The target is spermidine N(1)-acetyltransferase.

Target sequence: MKNQLSLRALERGDLRFIHNLNNNRNIMSYWFEEPYESFDELEELYNKHIHDNAERRFVVENDDKELVGLVELIEINYIHRSAEFQIIITPDHQGKGFARTLINKALDYSFTILNLHKIYLHVAIDNEKAVHLYESCGFVEEGHLVQEFFINGRYRDVKRMYILQNDYLSKSE

Starting binder sequence: SDEEDAYYAGLSPEEKQAVIRQFLEGYRNILAYLARRAAAAGDSGEAVAQQQRAVRERFRVWLEQVRRVLQ

Modelled complex:
Amino acid sequence: MKNQLSLRALERGDLRFIHNLNNNRNIMSYWFEEPYESFDELEELYNKHIHDNAERRFVVENDDKELVGLVELIEINYIHRSAEFQIIITPDHQGKGFARTLINKALDYSFTILNLHKIYLHVAIDNEKAVHLYESCGFVEEGHLVQEFFINGRYRDVKRMYILQNDYLSKSE
Amino acid sequence: SDEEDAYYAGLSPEEKQAVIRQFLEGYRNILAYLARRAAAAGDSGEAVAQQQRAVRERFRVWLEQVRRVLQ
Repeated sequence: MKNQLSLRALERGDLRFIHNLNNNRNIMSYWFEEPYESFDELEELYNKHIHDNAERRFVVENDDKELVGLVELIEINYIHRSAEFQIIITPDHQGKGFARTLINKALDYSFTILNLHKIYLHVAIDNEKAVHLYESCGFVEEGHLVQEFFINGRYRDVKRMYILQNDYLSKSE
Repeated sequence: SDEEDAYYAGLSPEEKQAVIRQFLEGYRNILAYLARRAAAAGDSGEAVAQQQRAVRERFRVWLEQVRRVLQ
């Protein structure tokens, strides 16, 4: 029973955790449309976006109630039944095999709770570990975006990957 | 949303029905998946029934919202 992860909705009390995640990174989140430097700015963004149905954010807890990461579904389109997926795992919890479990829980929510048709994501093509991880979870490349991300002083090409509801729901598990 | 409402208002009756059919197909596939997953895990009949009731309730809520836009 160790290493069980649970998702719960992001709450105001989690904003210090979110702020700390952002200290050395640019978060590409729809309700965080621009970089921020202060906790007060993060609270204002949370208040502005808390009722936005195009976004869902979950914090990830382990058995000890430690915050392990963040799951985001953004650009949720209820007409076409699609959404963009993002995950962030804290440095202290990386490399422990949690990412696959977290991805599968997010896919299960997206496909069985929200009844979405398609989940897609973006990943730098030179992040080979993440690409292989997403492939192992059933994601398939559908596009190559030239110089899409500016990261650490240079432009990176990006792979767009997707998974469909019917492929997820037809697995024999 | 206003964007969703505008999209639905532009659909023909046949297109509106196709939207509902597509959502119903997803719903049916979810129920079948949950039944297979529960059987593989040996889950109790009560636990399975509760899970399926939650899925059906979310479908009813969605359908009511869509019906308001389509009428």

Every structure here is computed, and every effect on binding is a prediction drawn from the modelled interface rather than a measurement.

Problem. The starting design is our first reference, the design to beat. In its second helix, Ile30 rests against the target's Phe111, Thr112 and Asn115. What happens with leucine in place of Ile30?

Solution. Predicted affinity decreases sharply, and the binder can no longer be placed on the target with confidence. The two side chains are equal in size and both hydrophobic, so the fit may depend on isoleucine's branching close to the backbone.

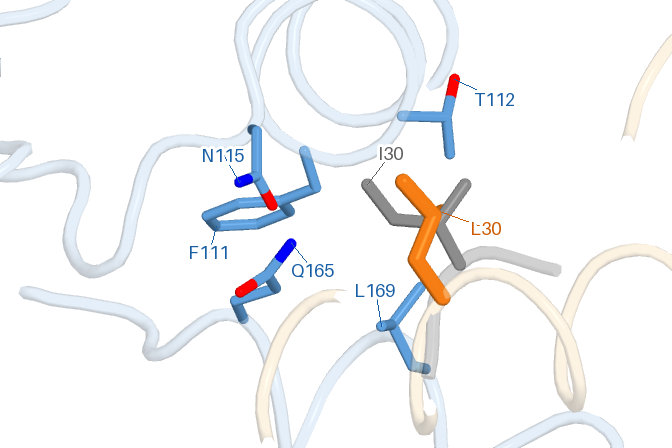
Leucine in place of Ile30, with the old side chain in gray, the new one in orange, and target residues including Phe111, Thr112 and Asn115 in blue. Only one of the repeated predictions is pictured each time, with dashes for its possible hydrogen bonds; the text follows the consensus of the predictions, so the two can differ.

Problem. Binder Tyr7, in the first helix, lies against target Ile79 and His80, while Arg37, in the second, forms a salt bridge with target Asp108. What follows from asparagine in place of Tyr7 and histidine in place of Arg37?

Solution. The pair gives a predicted loss. Asn7 finds no lasting partner, His37 only grazes target Ser172, and the binder shifts position. Losing the aromatic packing is a plausible cause, though this trial cannot separate the swaps.

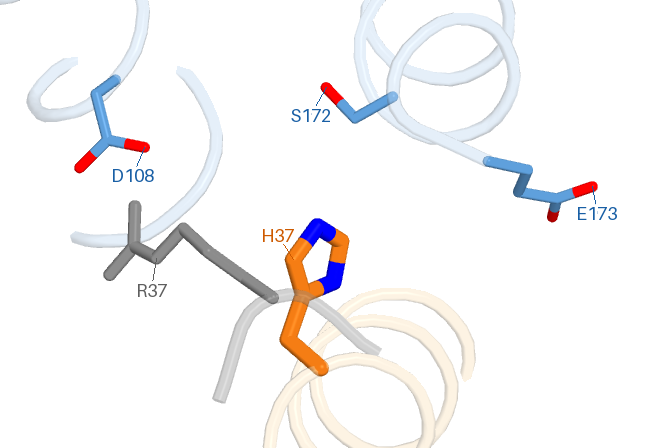
Histidine in place of Arg37, with target Asp108, Ser172 and Glu173.

Problem. Gln22, in the binder's second helix, just brushes target Arg81. How does phenylalanine in place of Gln22 fare?

Solution. It makes a poorer predicted binder. The ring also only brushes Arg81, and binder Ile30 loses its contact with target Phe111. The added hydrophobic bulk seems to find little to settle against.

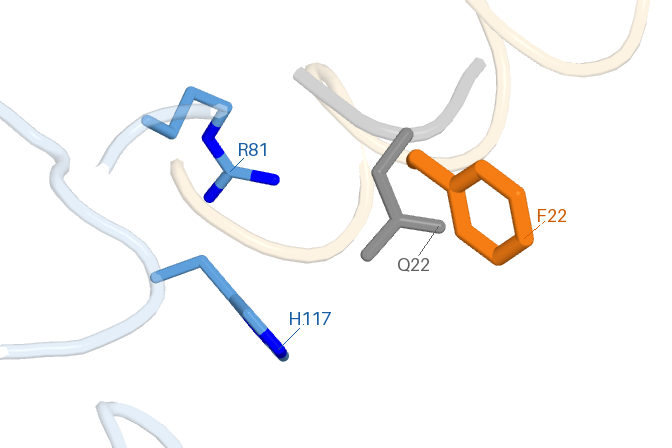
Phenylalanine in place of Gln22, with target Arg81 and His117.

Problem. In the binder's third helix, Val55 lightly touches target Thr112, and Arg58 leans on target Ile113 while hydrogen bonding to its backbone. What about alanine in place of Val55 together with tyrosine in place of Arg58?

Solution. Predicted affinity increases, and both swaps enter the reference. Tyr58 sits against target Leu114, and Ala55 skims Thr112 and Ile113. Binder Gln51 gains hydrogen bonds to target Asp108 and Thr112, and binder Asp5 to target Tyr78, although binder Asn29 loses its bond to target Asn166. A ring probably suits this hydrophobic patch, and alanine may let the helix approach, but this trial alone credits neither.

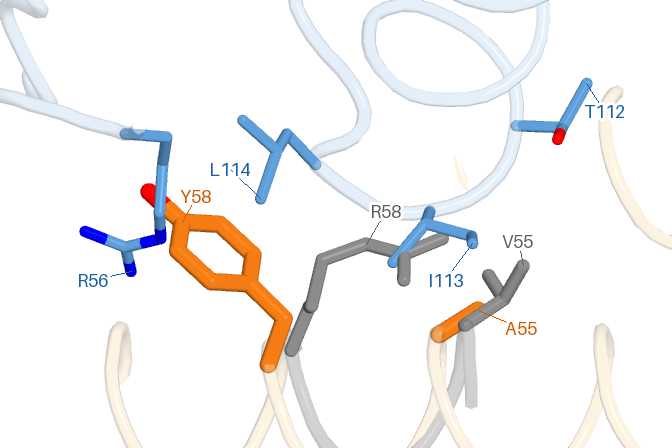
Tyrosine in place of Arg58 and alanine in place of Val55, with the old binder laid onto the new pose beside target Arg56, Thr112, Ile113 and Leu114.

Problem. Binder Tyr8, in the first helix, contacts target Ile79, and Arg36, in the second, hydrogen bonds to the backbone of target Leu169. What do histidine in place of Tyr8 and glycine in place of Arg36 do?

Solution. Together they are expected to hurt. Neither new residue keeps a stable hold on the target, and binder Glu4 and Asp5 lose their hydrogen bonds to target Tyr78. Either swap could be responsible: histidine offers a smaller, more polar ring, and glycine removes a side chain and tends to loosen helices.

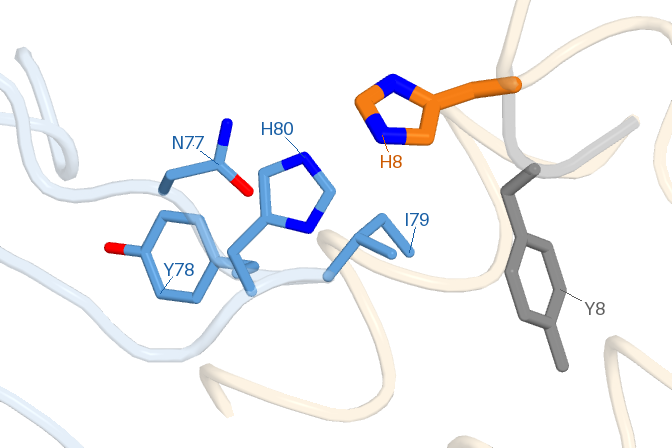
Histidine in place of Tyr8, with target Asn77, Tyr78, Ile79 and His80.

Problem. Gly26, in the binder's second helix, makes glancing contact with target Arg81, Asn115 and Gln165. What is the effect of glutamine in place of Gly26?

Solution. The predicted loss is large. Gln26 presses against target Asn115, and binder Tyr33 gains hydrogen bonds to target Asp108 and Tyr168, but the first helix loses contacts with target Asn77 and Tyr78. A side chain here may wedge the binder out of its seat.

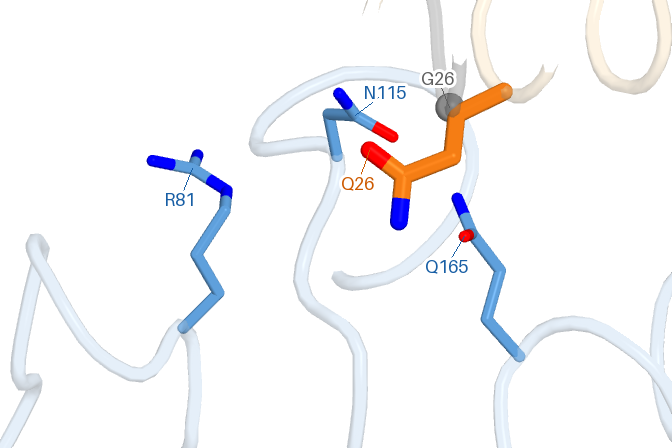
Glutamine in place of Gly26, with target Arg81, Asn115 and Gln165.

Problem. Arg37, in the reference's second helix, still has its salt bridge to target Asp108. How does the design respond to leucine in place of Arg37?

Solution. It is a better predicted binder and becomes the reference. Leu37 has no persistent target contact, while binder Tyr58 now also reaches target Ile113 and some packing elsewhere is lost. The contacts do not clearly explain the gain, but the salt bridge appears dispensable.

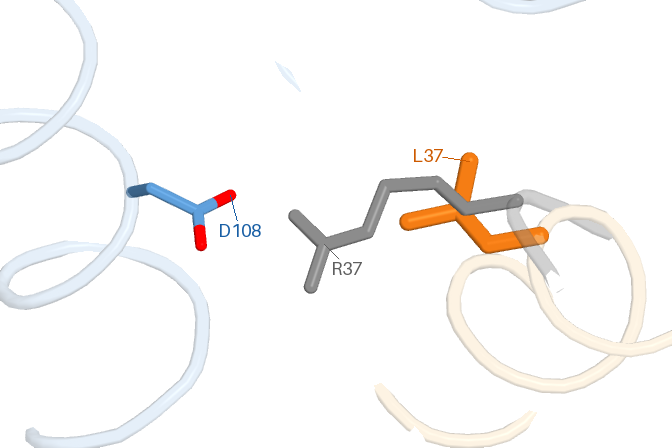
Leucine in place of Arg37, with target Asp108.

Problem. Along the binder's second helix, Val19 rests on target Ile79, and Gly26 skims target Arg81, Asn115 and Gln165. What comes of isoleucine in place of Val19 combined with glutamine in place of Gly26?

Solution. Predicted affinity decreases steeply. Gln26 hydrogen bonds to target Gln165, but Ile19 has no firm contact, and the first helix loses interactions with target Tyr78 and His80. Glutamine alone did similar damage, making it the likelier cause, while isoleucine's share is unknown.

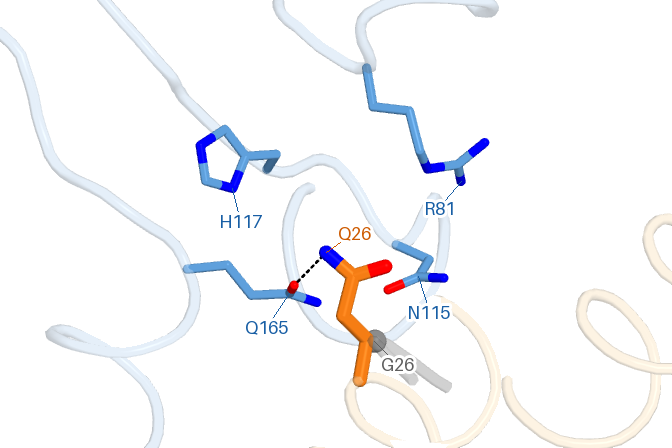
Glutamine in place of Gly26, with target Arg81, Asn115, His117 and Gln165.

Problem. Asp5, in the binder's first helix, hydrogen bonds to target Tyr78. Which way does histidine in place of Asp5 move the prediction?

Solution. This swap is expected to hurt. His5 does not engage the target consistently, and binder Gln65 also comes away from Tyr78. The short carboxylate probably accepts a hydrogen bond in a geometry that the ring cannot match.

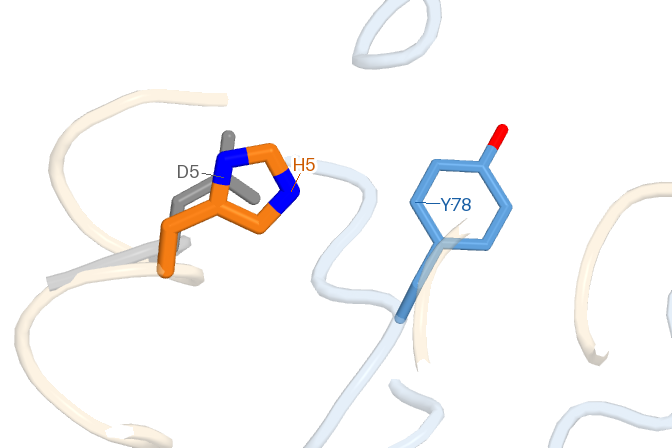
Histidine in place of Asp5, with target Tyr78.

Problem. From the binder's third helix, Gln51 hydrogen bonds to target Asp108 and Thr112. What should we expect from asparagine in place of Gln51?

Solution. The result is a much poorer predicted binder. Asn51 only grazes target Asp108, Thr112 and Ile113, and binder Asp5 loses its bond to target Tyr78. Asparagine carries the same amide on a chain one carbon shorter, so reach is the likely issue.

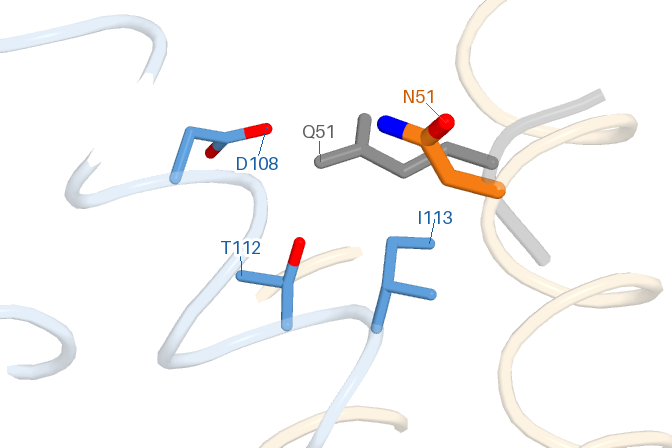
Asparagine in place of Gln51, with target Asp108, Thr112 and Ile113.

Problem. Tyr58, in the binder's third helix, covers target Ile113 and Leu114. How does lysine in place of Tyr58 compare?

Solution. It brings a large predicted loss. Lys58 keeps Ile113 but not Leu114, and the first helix gives up hydrogen bonds to target Tyr78. A slender, charged chain is presumably a poor substitute for a broad ring on these hydrophobic residues.

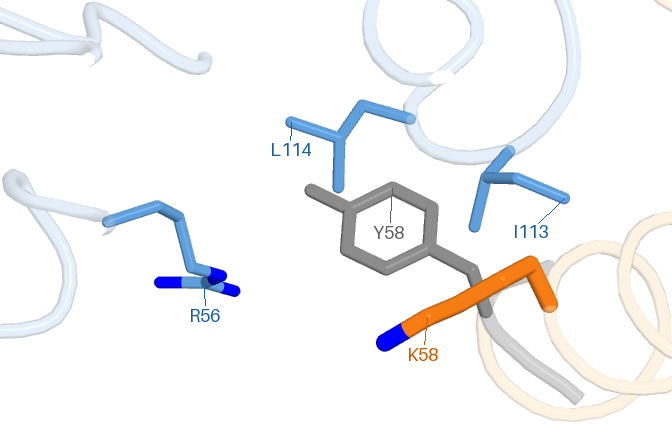
Lysine in place of Tyr58, with target Arg56, Ile113 and Leu114.

Problem. In the binder's first helix, Tyr8 lies against target Ile79. What changes with phenylalanine in place of Tyr8?

Solution. There is a predicted gain, and Phe8 joins the reference. It rests on Ile79 as tyrosine did, so the contacts offer no explanation. Perhaps a ring without the hydroxyl better suits this nonpolar neighbour.

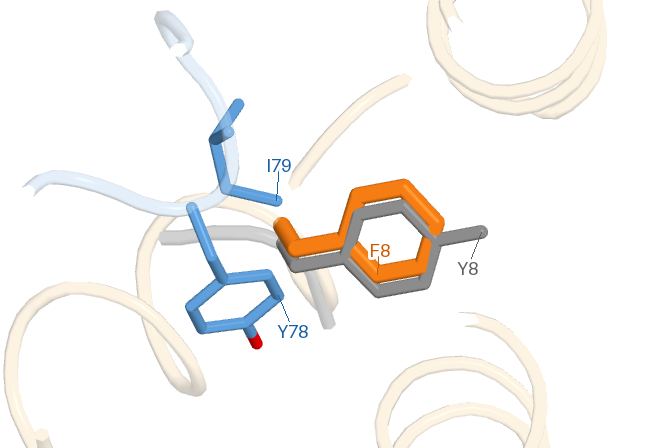
Phenylalanine in place of Tyr8, with target Tyr78 and Ile79.

Problem. Binder Glu4, in the first helix, lies along target Asn77 and Tyr78, hydrogen bonding to the former and to the latter's backbone. Ile30, in the second, meets target Phe111, Thr112 and Asn115. What results from lysine in place of Glu4 and aspartate in place of Ile30?

Solution. Predicted affinity decreases greatly, and no reliable binding arrangement emerges. Putting a charge into Ile30's packing site is probably costly, given that even leucine fares badly there. The charge reversal at position 4 may also contribute.

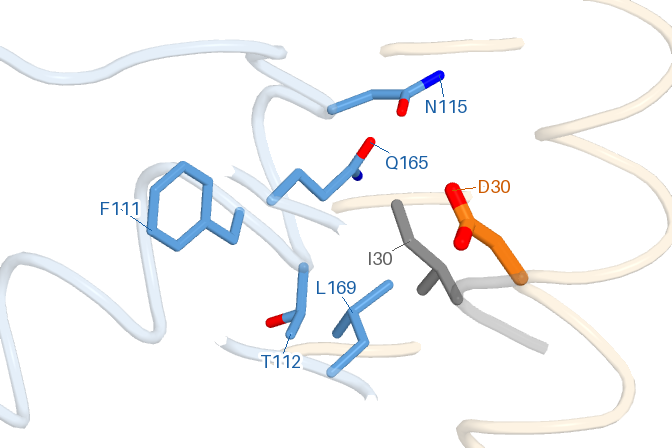
Aspartate in place of Ile30, with the variant laid onto the earlier design's pose beside target residues including Phe111, Thr112 and Asn115.

Problem. The reference's Tyr58 spans target Ile113 and Leu114. What happens with arginine in place of Tyr58, which restores the starting residue while Ala55 stays?

Solution. The swap is expected to hurt badly. Arg58 contacts target Ile113 and hydrogen bonds to the backbone of Thr112, but leaves Leu114, and binder Gln51 loses its bond to target Asp108. Binder Glu4 and Asp5 lose hydrogen bonds too. This trial isolates position 58 and suggests that tyrosine mattered in the earlier paired gain.

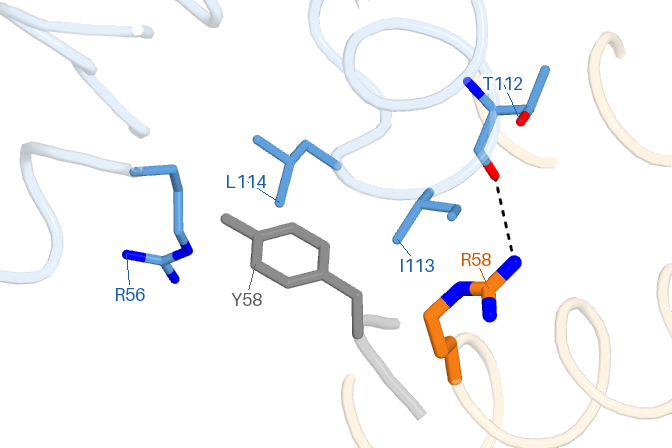
Arginine in place of Tyr58, with target Arg56, Thr112, Ile113 and Leu114.

Problem. Gly26, in the binder's second helix, remains in faint contact with target Arg81, Asn115 and Gln165. How does asparagine in place of Gly26 fare?

Solution. It gives a far poorer predicted binder. Asn26 merely brushes target Asn115 and Gln165. Binder Tyr33 and Leu34 gain contacts with target Asp108 and Thr112 respectively, yet binder Glu4 loses its bonds to target Asn77 and Tyr78. As with glutamine, added bulk may tip the binder away from that loop.

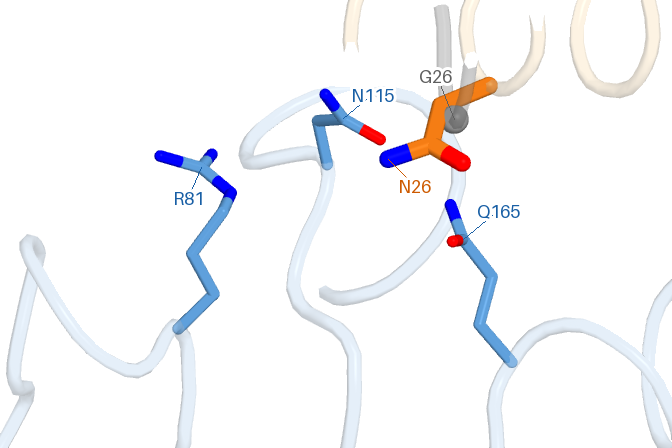
Asparagine in place of Gly26, with target Arg81, Asn115 and Gln165.

The best design overall carries phenylalanine in place of Tyr8, leucine in place of Arg37, alanine in place of Val55 and tyrosine in place of Arg58. It is a far better predicted binder than the start, and its interface is modelled with confidence.

Final binder sequence: SDEEDAYFAGLSPEEKQAVIRQFLEGYRNILAYLARLAAAAGDSGEAVAQQQRAAREYFRVWLEQVRRVLQ

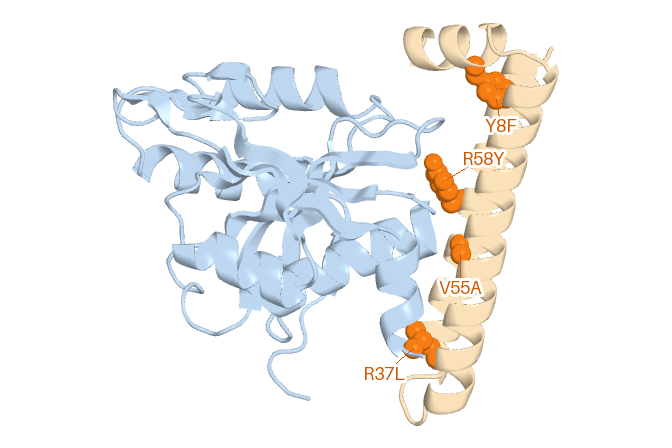
The whole final complex, with the target in pale blue, the binder in pale orange and the side chains that differ from the start as orange spheres.

What, then, does this target want from a binder? Along the target stretch from Phe111 to Asn115, the predictions favor closely fitted packing, with isoleucine at binder position 30 and a tyrosine ring at 58. Beside these they favor glutamine at 51, long enough to hydrogen bond to target Asp108 and Thr112. Binder Phe23, Tyr33 and Arg36 extend the modelled interface, though none is tested alone.

At the target loop from Asn77 to His80, the favored design surrounds Ile79 with binder Tyr7, Phe8 and Val19, while binder Glu4, Asp5 and Trp62 supply hydrogen bonds. Many predicted losses come with a loosening of this loop's contacts, even when the swap lies elsewhere.

The predictions favor keeping glycine at binder position 26, and prefer leucine to a salt-bridging arginine at 37. They argue against amide side chains at 26, positive charges at 58, a shorter reach at 51, a reshaped side chain at 30, histidine at 5 and phenylalanine at 22.